# Substitutions in a nanobody against a DUF4398 protein

The nanobody covers a mostly helical surface on a DUF4398 domain-containing protein from unclassified Betaproteobacteria. Here leucines and an alanine form a small hydrophobic patch among acidic side chains.

Target sequence, which may be one domain of the protein: MISIFRRLTFIFLISQLTTISAFGQSDIQNRAESALAEARSLNEKARIGGARWIIAEEHLLAAEELVSNQLYSDGLETANKAIHFFTLGLKQKKEPLYEHR

Starting nanobody (VHH): QVQLVESGGGLVQAGGSLRLSCAASGRTISDYSMAWFRQAPGKEREFVAAVSRRGLTIYADSVKGRFTISRDNAKNTVFLQMNSLKPEDTAVYYCAALERGFFRKDEDSYDYWGQGTQVTVSS

Here is the predicted structure of the unmutated complex.
Amino acid sequence: MISIFRRLTFIFLISQLTTISAFGQSDIQNRAESALAEARSLNEKARIGGARWIIAEEHLLAAEELVSNQLYSDGLETANKAIHFFTLGLKQKKEPLYEHR
Amino acid sequence: QVQLVESGGGLVQAGGSLRLSCAASGRTISDYSMAWFRQAPGKEREFVAAVSRRGLTIYADSVKGRFTISRDNAKNTVFLQMNSLKPEDTAVYYCAALERGFFRKDEDSYDYWGQGTQVTVSS
Repeated sequence: MISIFRRLTFIFLISQLTTISAFGQSDIQNRAESALAEARSLNEKARIGGARWIIAEEHLLAAEELVSNQLYSDGLETANKAIHFFTLGLKQKKEPLYEHR
Repeated sequence: QVQLVESGGGLVQAGGSLRLSCAASGRTISDYSMAWFRQAPGKEREFVAAVSRRGLTIYADSVKGRFTISRDNAKNTVFLQMNSLKPEDTAVYYCAALERGFFRKDEDSYDYWGQGTQVTVSS
């Protein structure tokens, strides 16, 4: 009984130490990964809705490669551009801008 | 190994343009990430621009919108188009190659270097 509690407590302590290590991740890494996740979500919405611009997809693919290679600042910037162009594509599908045809 | 030779440097007035070339020999650049660095007198060498094997480009903040890096694997050459030049762009420009890897901004990651070409931007 006591041995089982000590093992569970030890596992919880290891889990907390792992969490502390993950807490040391850079702020820019977290921001880049969050922006990338948002860009992926918008990509799916734009794909399903037939509103996906090629330039948005290109920026998403570039952001994926930048983040996977630990270039987080450039990845964040590129992911934000993807978000911007996905958002414009989705907006234009519902409210077309005449001069952009 | 690969040898890199930069050319196209020179003296230009502020607001002008130059196009640098980096001719590679010995090996094809198709397997290399390519970059431009620059070094002004009394300063450390700094990152300018890079292009991946697949054509993805990144730029230092100080040159974004003014400089364009490109590669032509068929000509075994990398280019740096420099527009809207400023006196602060005055430096020796170096071409660099990274074998079998994704580009980095730190100079220590690069395997091969050219001798450099001088760019001087007068006020």

Every effect described rests on how a structure prediction model rates the interface, so structures and outcomes alike are computed, not measured. Numbering runs sequentially along each chain and follows no antibody scheme.

At the start, the binder's CDR2 loop lays L56 and I58 against the target, while CDR3 sets F102 and F103 on target L66 and L71. Two binder lysines form salt bridges: framework K64 with target E77, and CDR3 K105 with target D74. Each step is made from the best design so far and compared with it.

## 1. R54K/L56N

In CDR2, R54 grazes target E65, while L56 rests against target A62, E65 and L66. What happens when they become lysine and asparagine?

Predicted affinity decreases sharply, and the starting design is kept. The variant cannot be placed reliably on the target. Lysine preserves the charge, so the likelier cost is a polar amide where leucine covered a hydrophobic surface.

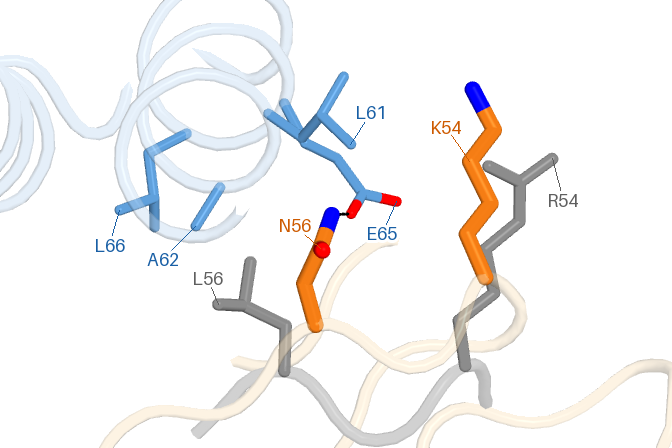
Binder L56N and R54K near target L61, A62, E65 and L66, with old side chains gray, new ones orange and target residues blue. Each close-up shows one of several predicted models, with close polar atoms joined by dashes; the text follows the consensus of the predictions, so the two can differ.

## 2. R100S/F102Y/D106N

Binder F102 lies against target E65, L66, N69 and L71, whereas its CDR3 neighbours R100 and D106 make no lasting contact. How does the design fare with a hydroxyl on the ring and both charges removed?

The modelled interface deteriorates greatly, leaving no dependable pose, and the substitutions are dropped. Either the altered ring or a change in loop shape could be responsible; this step cannot separate them.

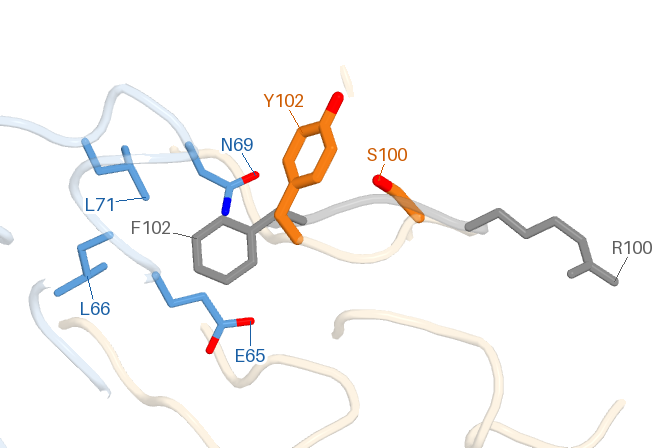
Binder F102Y and R100S, overlaid beside target E65, L66, N69 and L71.

## 3. R54S/I58V/L98Q

Binder R54 brushes target E65, I58 sits against target D74, and L98 in CDR3 has no steady partner on the target. What do serine, valine and glutamine do here?

They bring a large decrease in predicted affinity and are not kept. No trustworthy pose emerges. Shorter CDR2 side chains may give up contact, and glutamine might disturb the base of CDR3.

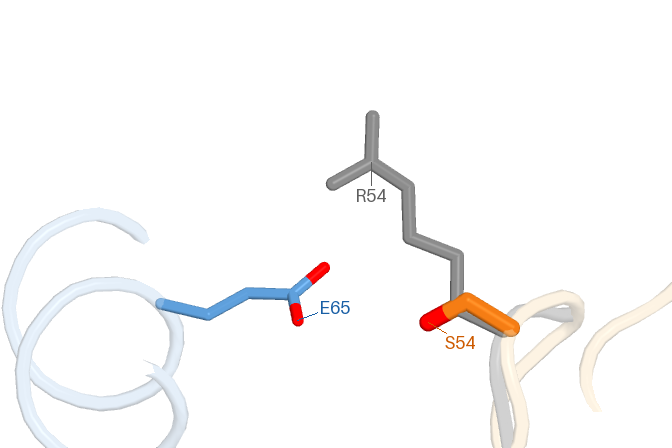
Binder R54S, overlaid beside target E65.

## 4. L56F/F103K

Binder L56 touches target A62, E65 and L66, and F103 covers target L66 and L71. What if the first becomes aromatic and the second positively charged?

The modelled interface deteriorates severely, and the pair is discarded. With the binder's placement uncertain, one can only infer that lysine covers the leucines poorly or that the new ring crowds the helix.

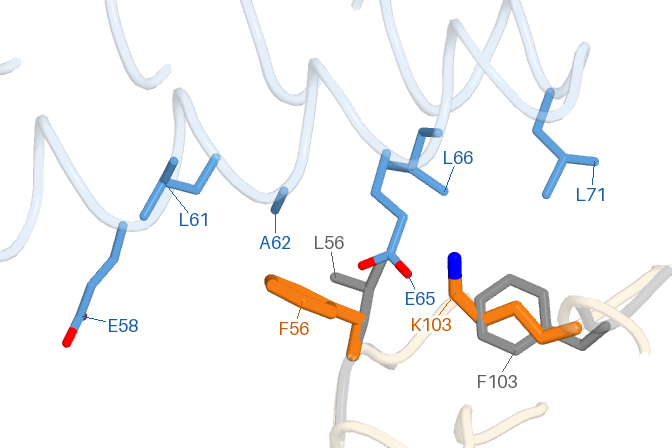
Binder L56F and F103K, overlaid beside target E58, L61, A62, E65, L66 and L71.

## 5. I58Y/F102T

Binder I58, against target D74, grows into tyrosine, while F102, against target E65, L66, N69 and L71, shrinks to threonine. How does this redistribution of bulk play out?

Predicted affinity decreases steeply, so the starting design stays. No clear binding arrangement is found. Threonine probably cannot span the surface that the ring covered, though the bulk at position 58 may also matter.

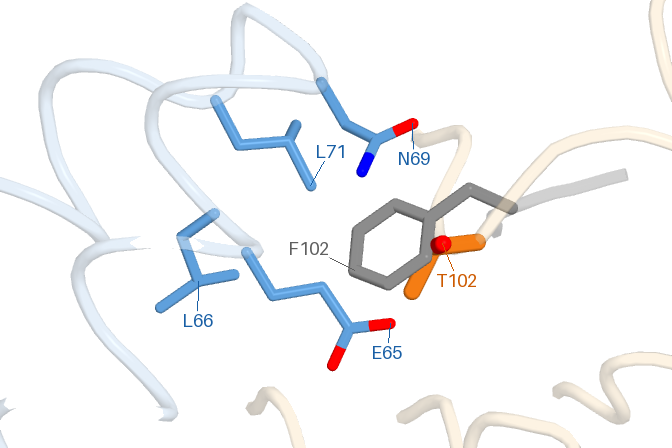
Binder F102T, overlaid beside target E65, L66, N69 and L71.

## 6. L56I/F102M/F103L

Binder L56, F102 and F103 all meet target L66, and between them also reach target A62, E65, N69 and L71. What follows when each becomes a different hydrophobic residue?

The modelled interface deteriorates, and the set is not retained. Binder I56 now lies on target E58, H59 and A62, M102 keeps only target E65, and L103 has no stable contact. Binder I58 picks up target L66, but all three substituted positions lose it. This suggests that shape matters here as well as hydrophobicity.

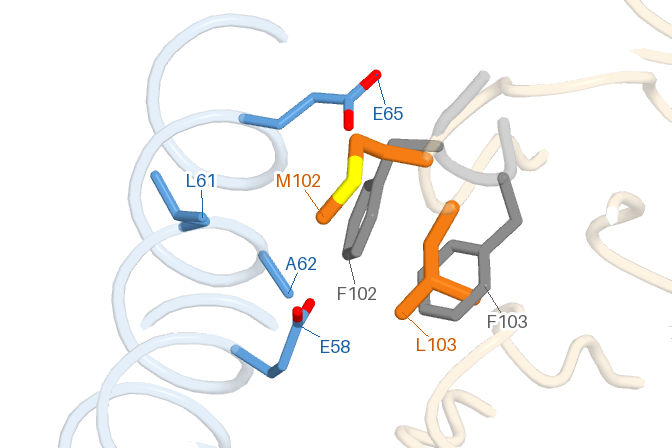
Binder F102M and F103L, overlaid beside target E58, L61, A62 and E65.

## 7. L56G/F102H/R104G

Binder L56 and F102 share target E65 and L66, and R104 just reaches target N69. What is the effect of two glycines and a histidine?

There is a large decrease in predicted affinity, with no credible pose, and the variant is set aside. The glycines remove side chains and may loosen both loops, while histidine offers a smaller, more polar ring.

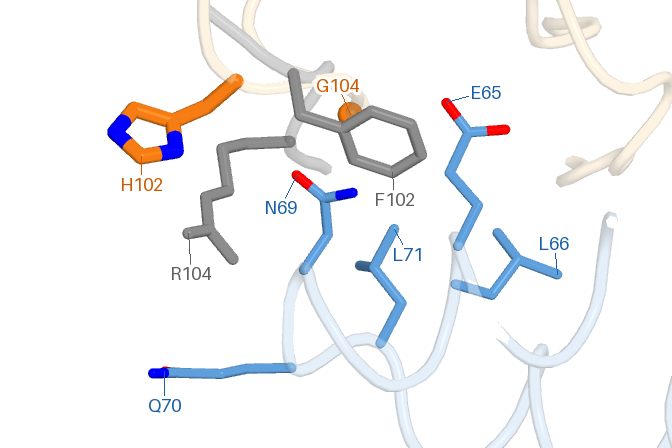
Binder F102H and R104G near target E65, L66, N69, Q70 and L71.

## 8. R54S/G101D

Binder R54 only skims target E65, and G101 in CDR3 has no consistent contact. How does the design respond to serine and aspartate?

Its modelled interface deteriorates greatly, and neither substitution is kept. No reliable pose shows why. Both make the binder more negative, which plausibly suits this acidic surface poorly.

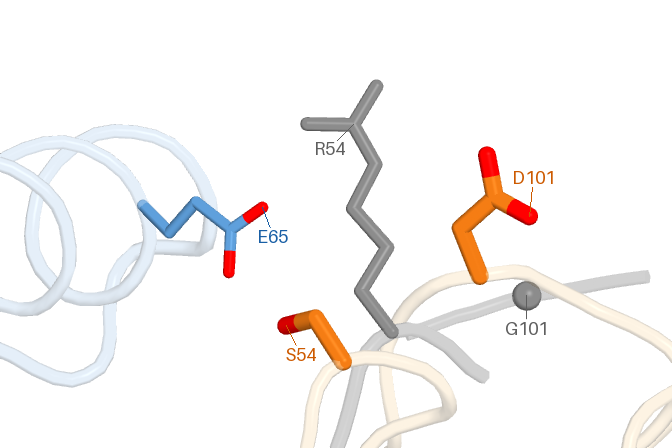
Binder R54S and G101D near target E65.

## 9. R104S/K105Y

Binder R104 lightly touches target N69, and K105 forms the salt bridge to target D74. What comes of making both neutral?

Predicted affinity decreases by a wide margin, and the starting design remains. The pose is unresolved, but tyrosine cannot form an ion pair with target D74, making the lost bridge a reasonable suspect.

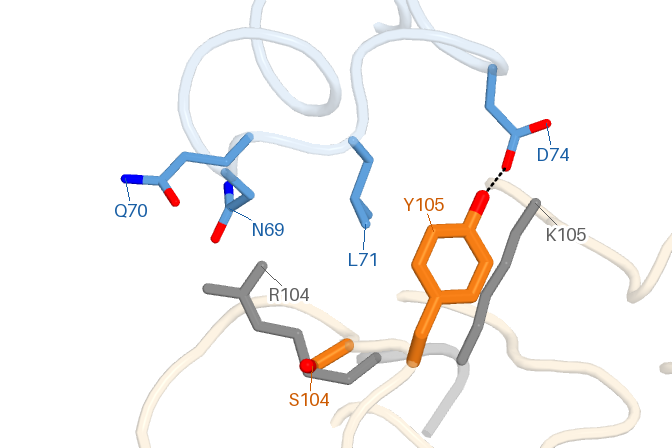
Binder K105Y and R104S near target N69, Q70, L71 and D74.

## 10. Y59F/K105D

Target D74 is grazed by binder Y59 in CDR2 and paired with binder K105. What if the tyrosine loses its hydroxyl and the lysine's charge is reversed?

The modelled interface deteriorates sharply, with no settled placement, and the pair is dropped. Two facing aspartates would be expected to repel, although a contribution from Y59F cannot be excluded.

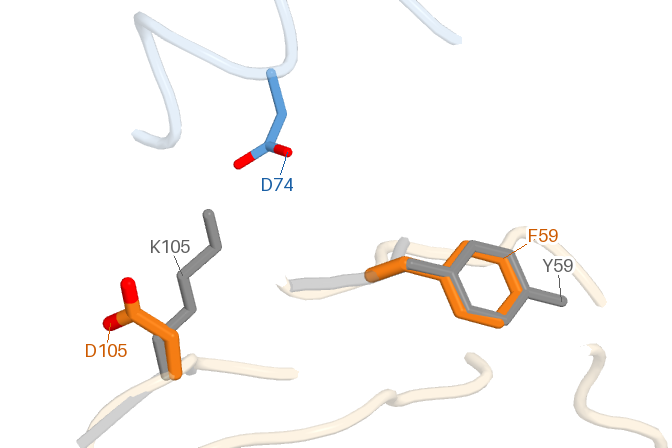
Binder K105D and Y59F, overlaid beside target D74.

## 11. I58V/Y59F/F102Y

Binder I58 rests on target D74, Y59 brushes it, and F102 contacts target E65, L66, N69 and L71. What do three conservative substitutions add up to?

Together they greatly decrease predicted affinity and are not carried forward. There is no dependable pose to explain the loss. Each side chain changes by only a methyl or hydroxyl group, so chemical similarity does not guarantee a similar prediction.

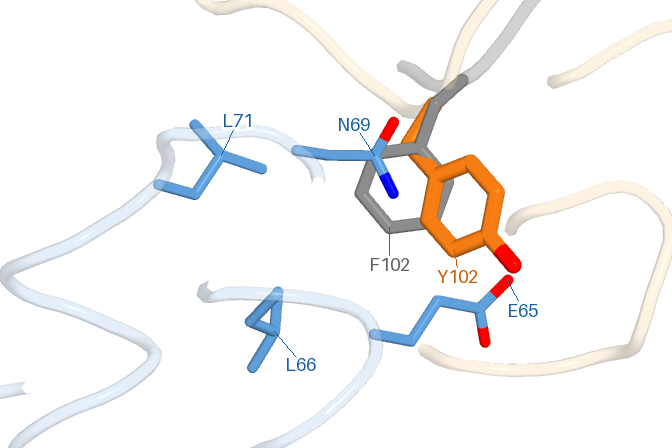
Binder F102Y, overlaid beside target E65, L66, N69 and L71.

## 12. Y59G/F103N

Binder Y59 has a marginal contact with target D74, and F103 lies over target L66 and L71. How do glycine and asparagine compare with these rings?

The modelled interface deteriorates severely, and the variant, which cannot be positioned with confidence, is discarded. Asparagine is probably a poor partner for leucines, and glycine may weaken the support for CDR2.

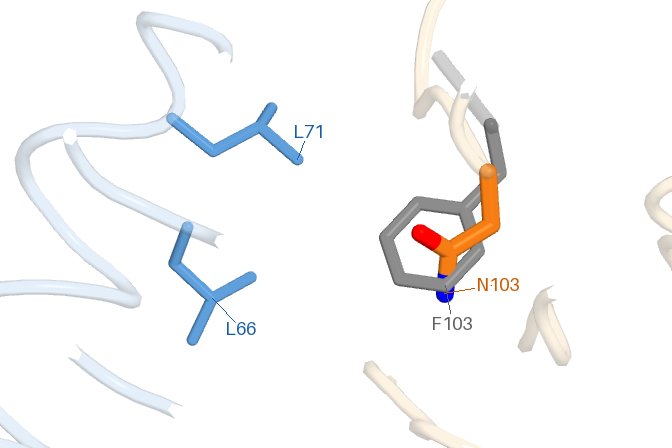
Binder F103N, overlaid beside target L66 and L71.

## 13. F102H/F103W

Binder F102 and F103 both touch target L66 and L71, with F102 also reaching target E65 and N69. What happens with two different aromatic rings?

Predicted affinity decreases steeply, and the phenylalanines stay. No firm pose is available, but the polarity of histidine or the size of tryptophan may be a mismatch for this patch.

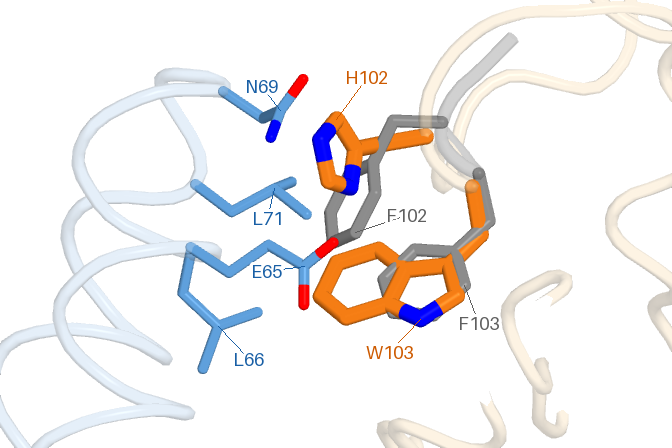
Binder F102H and F103W, overlaid beside target E65, L66, N69 and L71.

## 14. F103L/R104V

Binder F103 covers target L66 and L71, and R104 skims target N69. What results from making both aliphatic?

The modelled interface deteriorates greatly, the placement becomes uncertain, and the pair is rejected. Leucine at position 103 made no stable contact in step 6 and may fall short here too. Removing a positive charge could add to the cost.

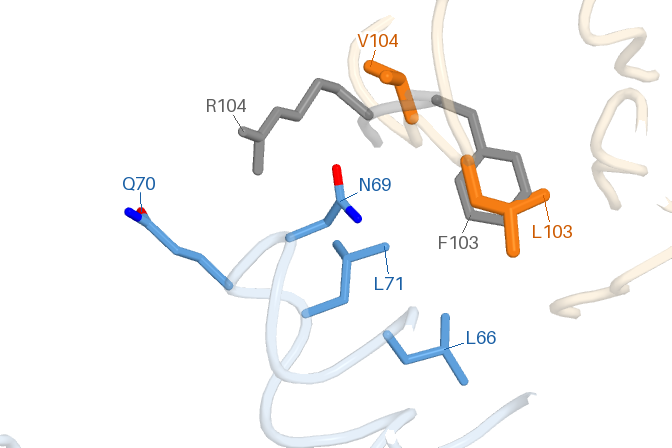
Binder F103L and R104V near target L66, N69, Q70 and L71.

## 15. S33T/F102Y

Binder S33 in CDR1 has no steady target contact, while F102 lies against target E65, L66, N69 and L71. What follows from adding a methyl group to one and a hydroxyl to the other?

Predicted affinity increases greatly, and this becomes the best design so far. The pose shifts. Binder Y102 hydrogen-bonds to target E58, lies along target E58, L61, A62 and E65, and makes a backbone hydrogen bond to E65. Target E58 also gains a salt bridge with binder R54 and contact with binder L56, which leaves target A62 and L66. Binder I58 leaves target D74, and T33 still has no steady contact.

The hydroxyl plausibly anchors the new pose. Yet F102Y also appeared in the unfavorable steps 2 and 11, so either its companions there outweighed it or T33 helps indirectly here.

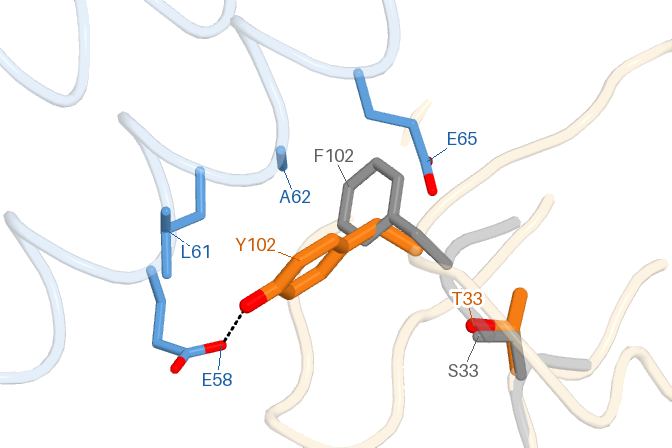
Binder F102Y and S33T, overlaid beside target E58, L61, A62 and E65.

## 16. I58P/Y102F/K105P

Binder I58 now touches target L66, Y102 hydrogen-bonds to target E58, and K105 lies on target L71 while pairing with D74. What do two prolines and a return to phenylalanine bring?

The modelled interface deteriorates sharply, leaving no reliable pose, and the step 15 design stands. The hydroxyl and the lysine's charge are both gone, and the prolines may also distort the backbone.

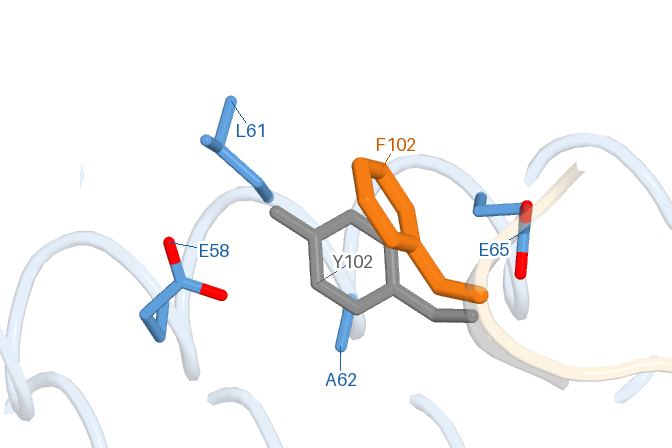
Binder Y102F, overlaid beside target E58, L61, A62 and E65.

## 17. Y102F/S109D

Binder Y102 spans target E58, L61, A62 and E65, while S109 in CDR3 makes no lasting contact. What if the ring loses its hydroxyl and the serine becomes aspartate?

Predicted affinity decreases, and the pair is not kept. Binder F102 retains target L61, A62 and E65, including the backbone hydrogen bond, but loses target E58. A new salt bridge from binder R104 to target E65 does not make up the difference. This supports a role for the hydroxyl, although the added negative charge may share the blame.

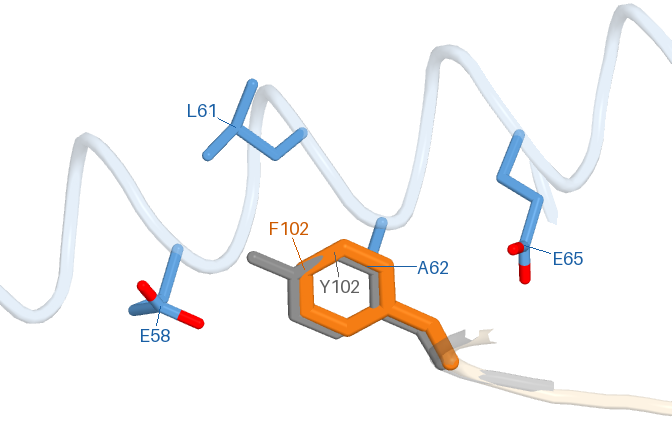
Binder Y102F near target E58, L61, A62 and E65.

## 18. G55D/I58L/G101A

Binder G55 in CDR2 has no steady contact, I58 rests on target L66, and G101 grazes target E65. How does the design fare with both glycines replaced and isoleucine swapped for leucine?

The modelled interface improves, and all three substitutions are carried forward. Binder L58 reaches target D74 as well as L66, and R104 forms a salt bridge with target E65. Binder D55 has no steady contact, and A101 still only grazes target E65. Leucine's branching may fit better, or replacing the glycines may stiffen the loops; no single substitution can be credited.

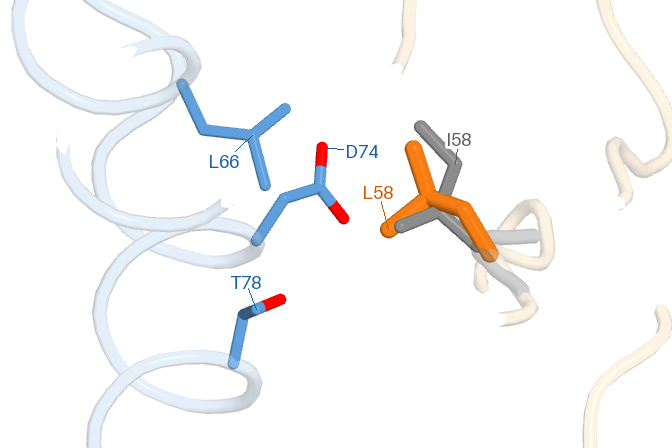
Binder I58L near target L66, D74 and T78.

## The final design and what the target favors

The best design overall comes from step 18. It carries S33T/G55D/I58L/G101A/F102Y, has a confidently modelled interface, and far exceeds the start in predicted affinity.

Final sequence: QVQLVESGGGLVQAGGSLRLSCAASGRTISDYTMAWFRQAPGKEREFVAAVSRRDLTLYADSVKGRFTISRDNAKNTVFLQMNSLKPEDTAVYYCAALERAYFRKDEDSYDYWGQGTQVTVSS

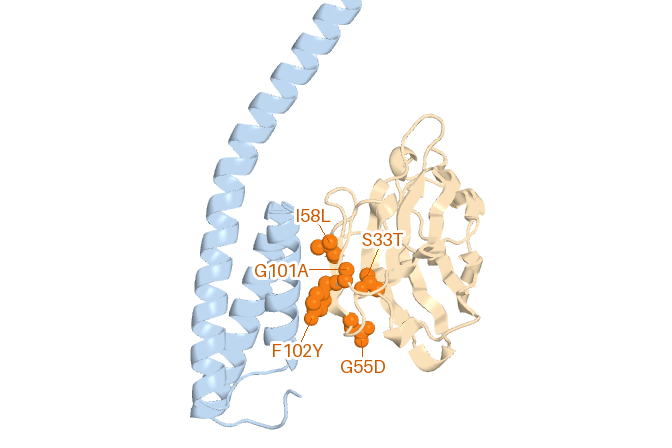
The whole final complex, with the target pale blue, the binder pale orange and side chains that differ from the start as orange spheres.

The predictions favor two adjacent aromatic residues in CDR3. In the final context, position 102 suits tyrosine, whose ring lies along the target helix and whose hydroxyl can reach target E58. Position 103 suits phenylalanine, against target A62 and L66. Both also make backbone hydrogen bonds to target E65. In CDR2, the favored design has leucine at position 56, against target E58 and H59, and at position 58, against target L66 and D74.

Around this core, the predictions favor long, positively charged side chains. Binder K64, R104 and K105 pair with target E77, E65 and D74 respectively, although K64 was never varied, and binder R54 rests on target I54 and E58.

Because substitutions always came in groups, what to avoid is an inference. The predictions disfavor variants that replace binder L56 or F103, put histidine or a non-aromatic residue at position 102, remove the charge of K105, or place aspartate at position 101 or 105, close to the target's own acidic residues.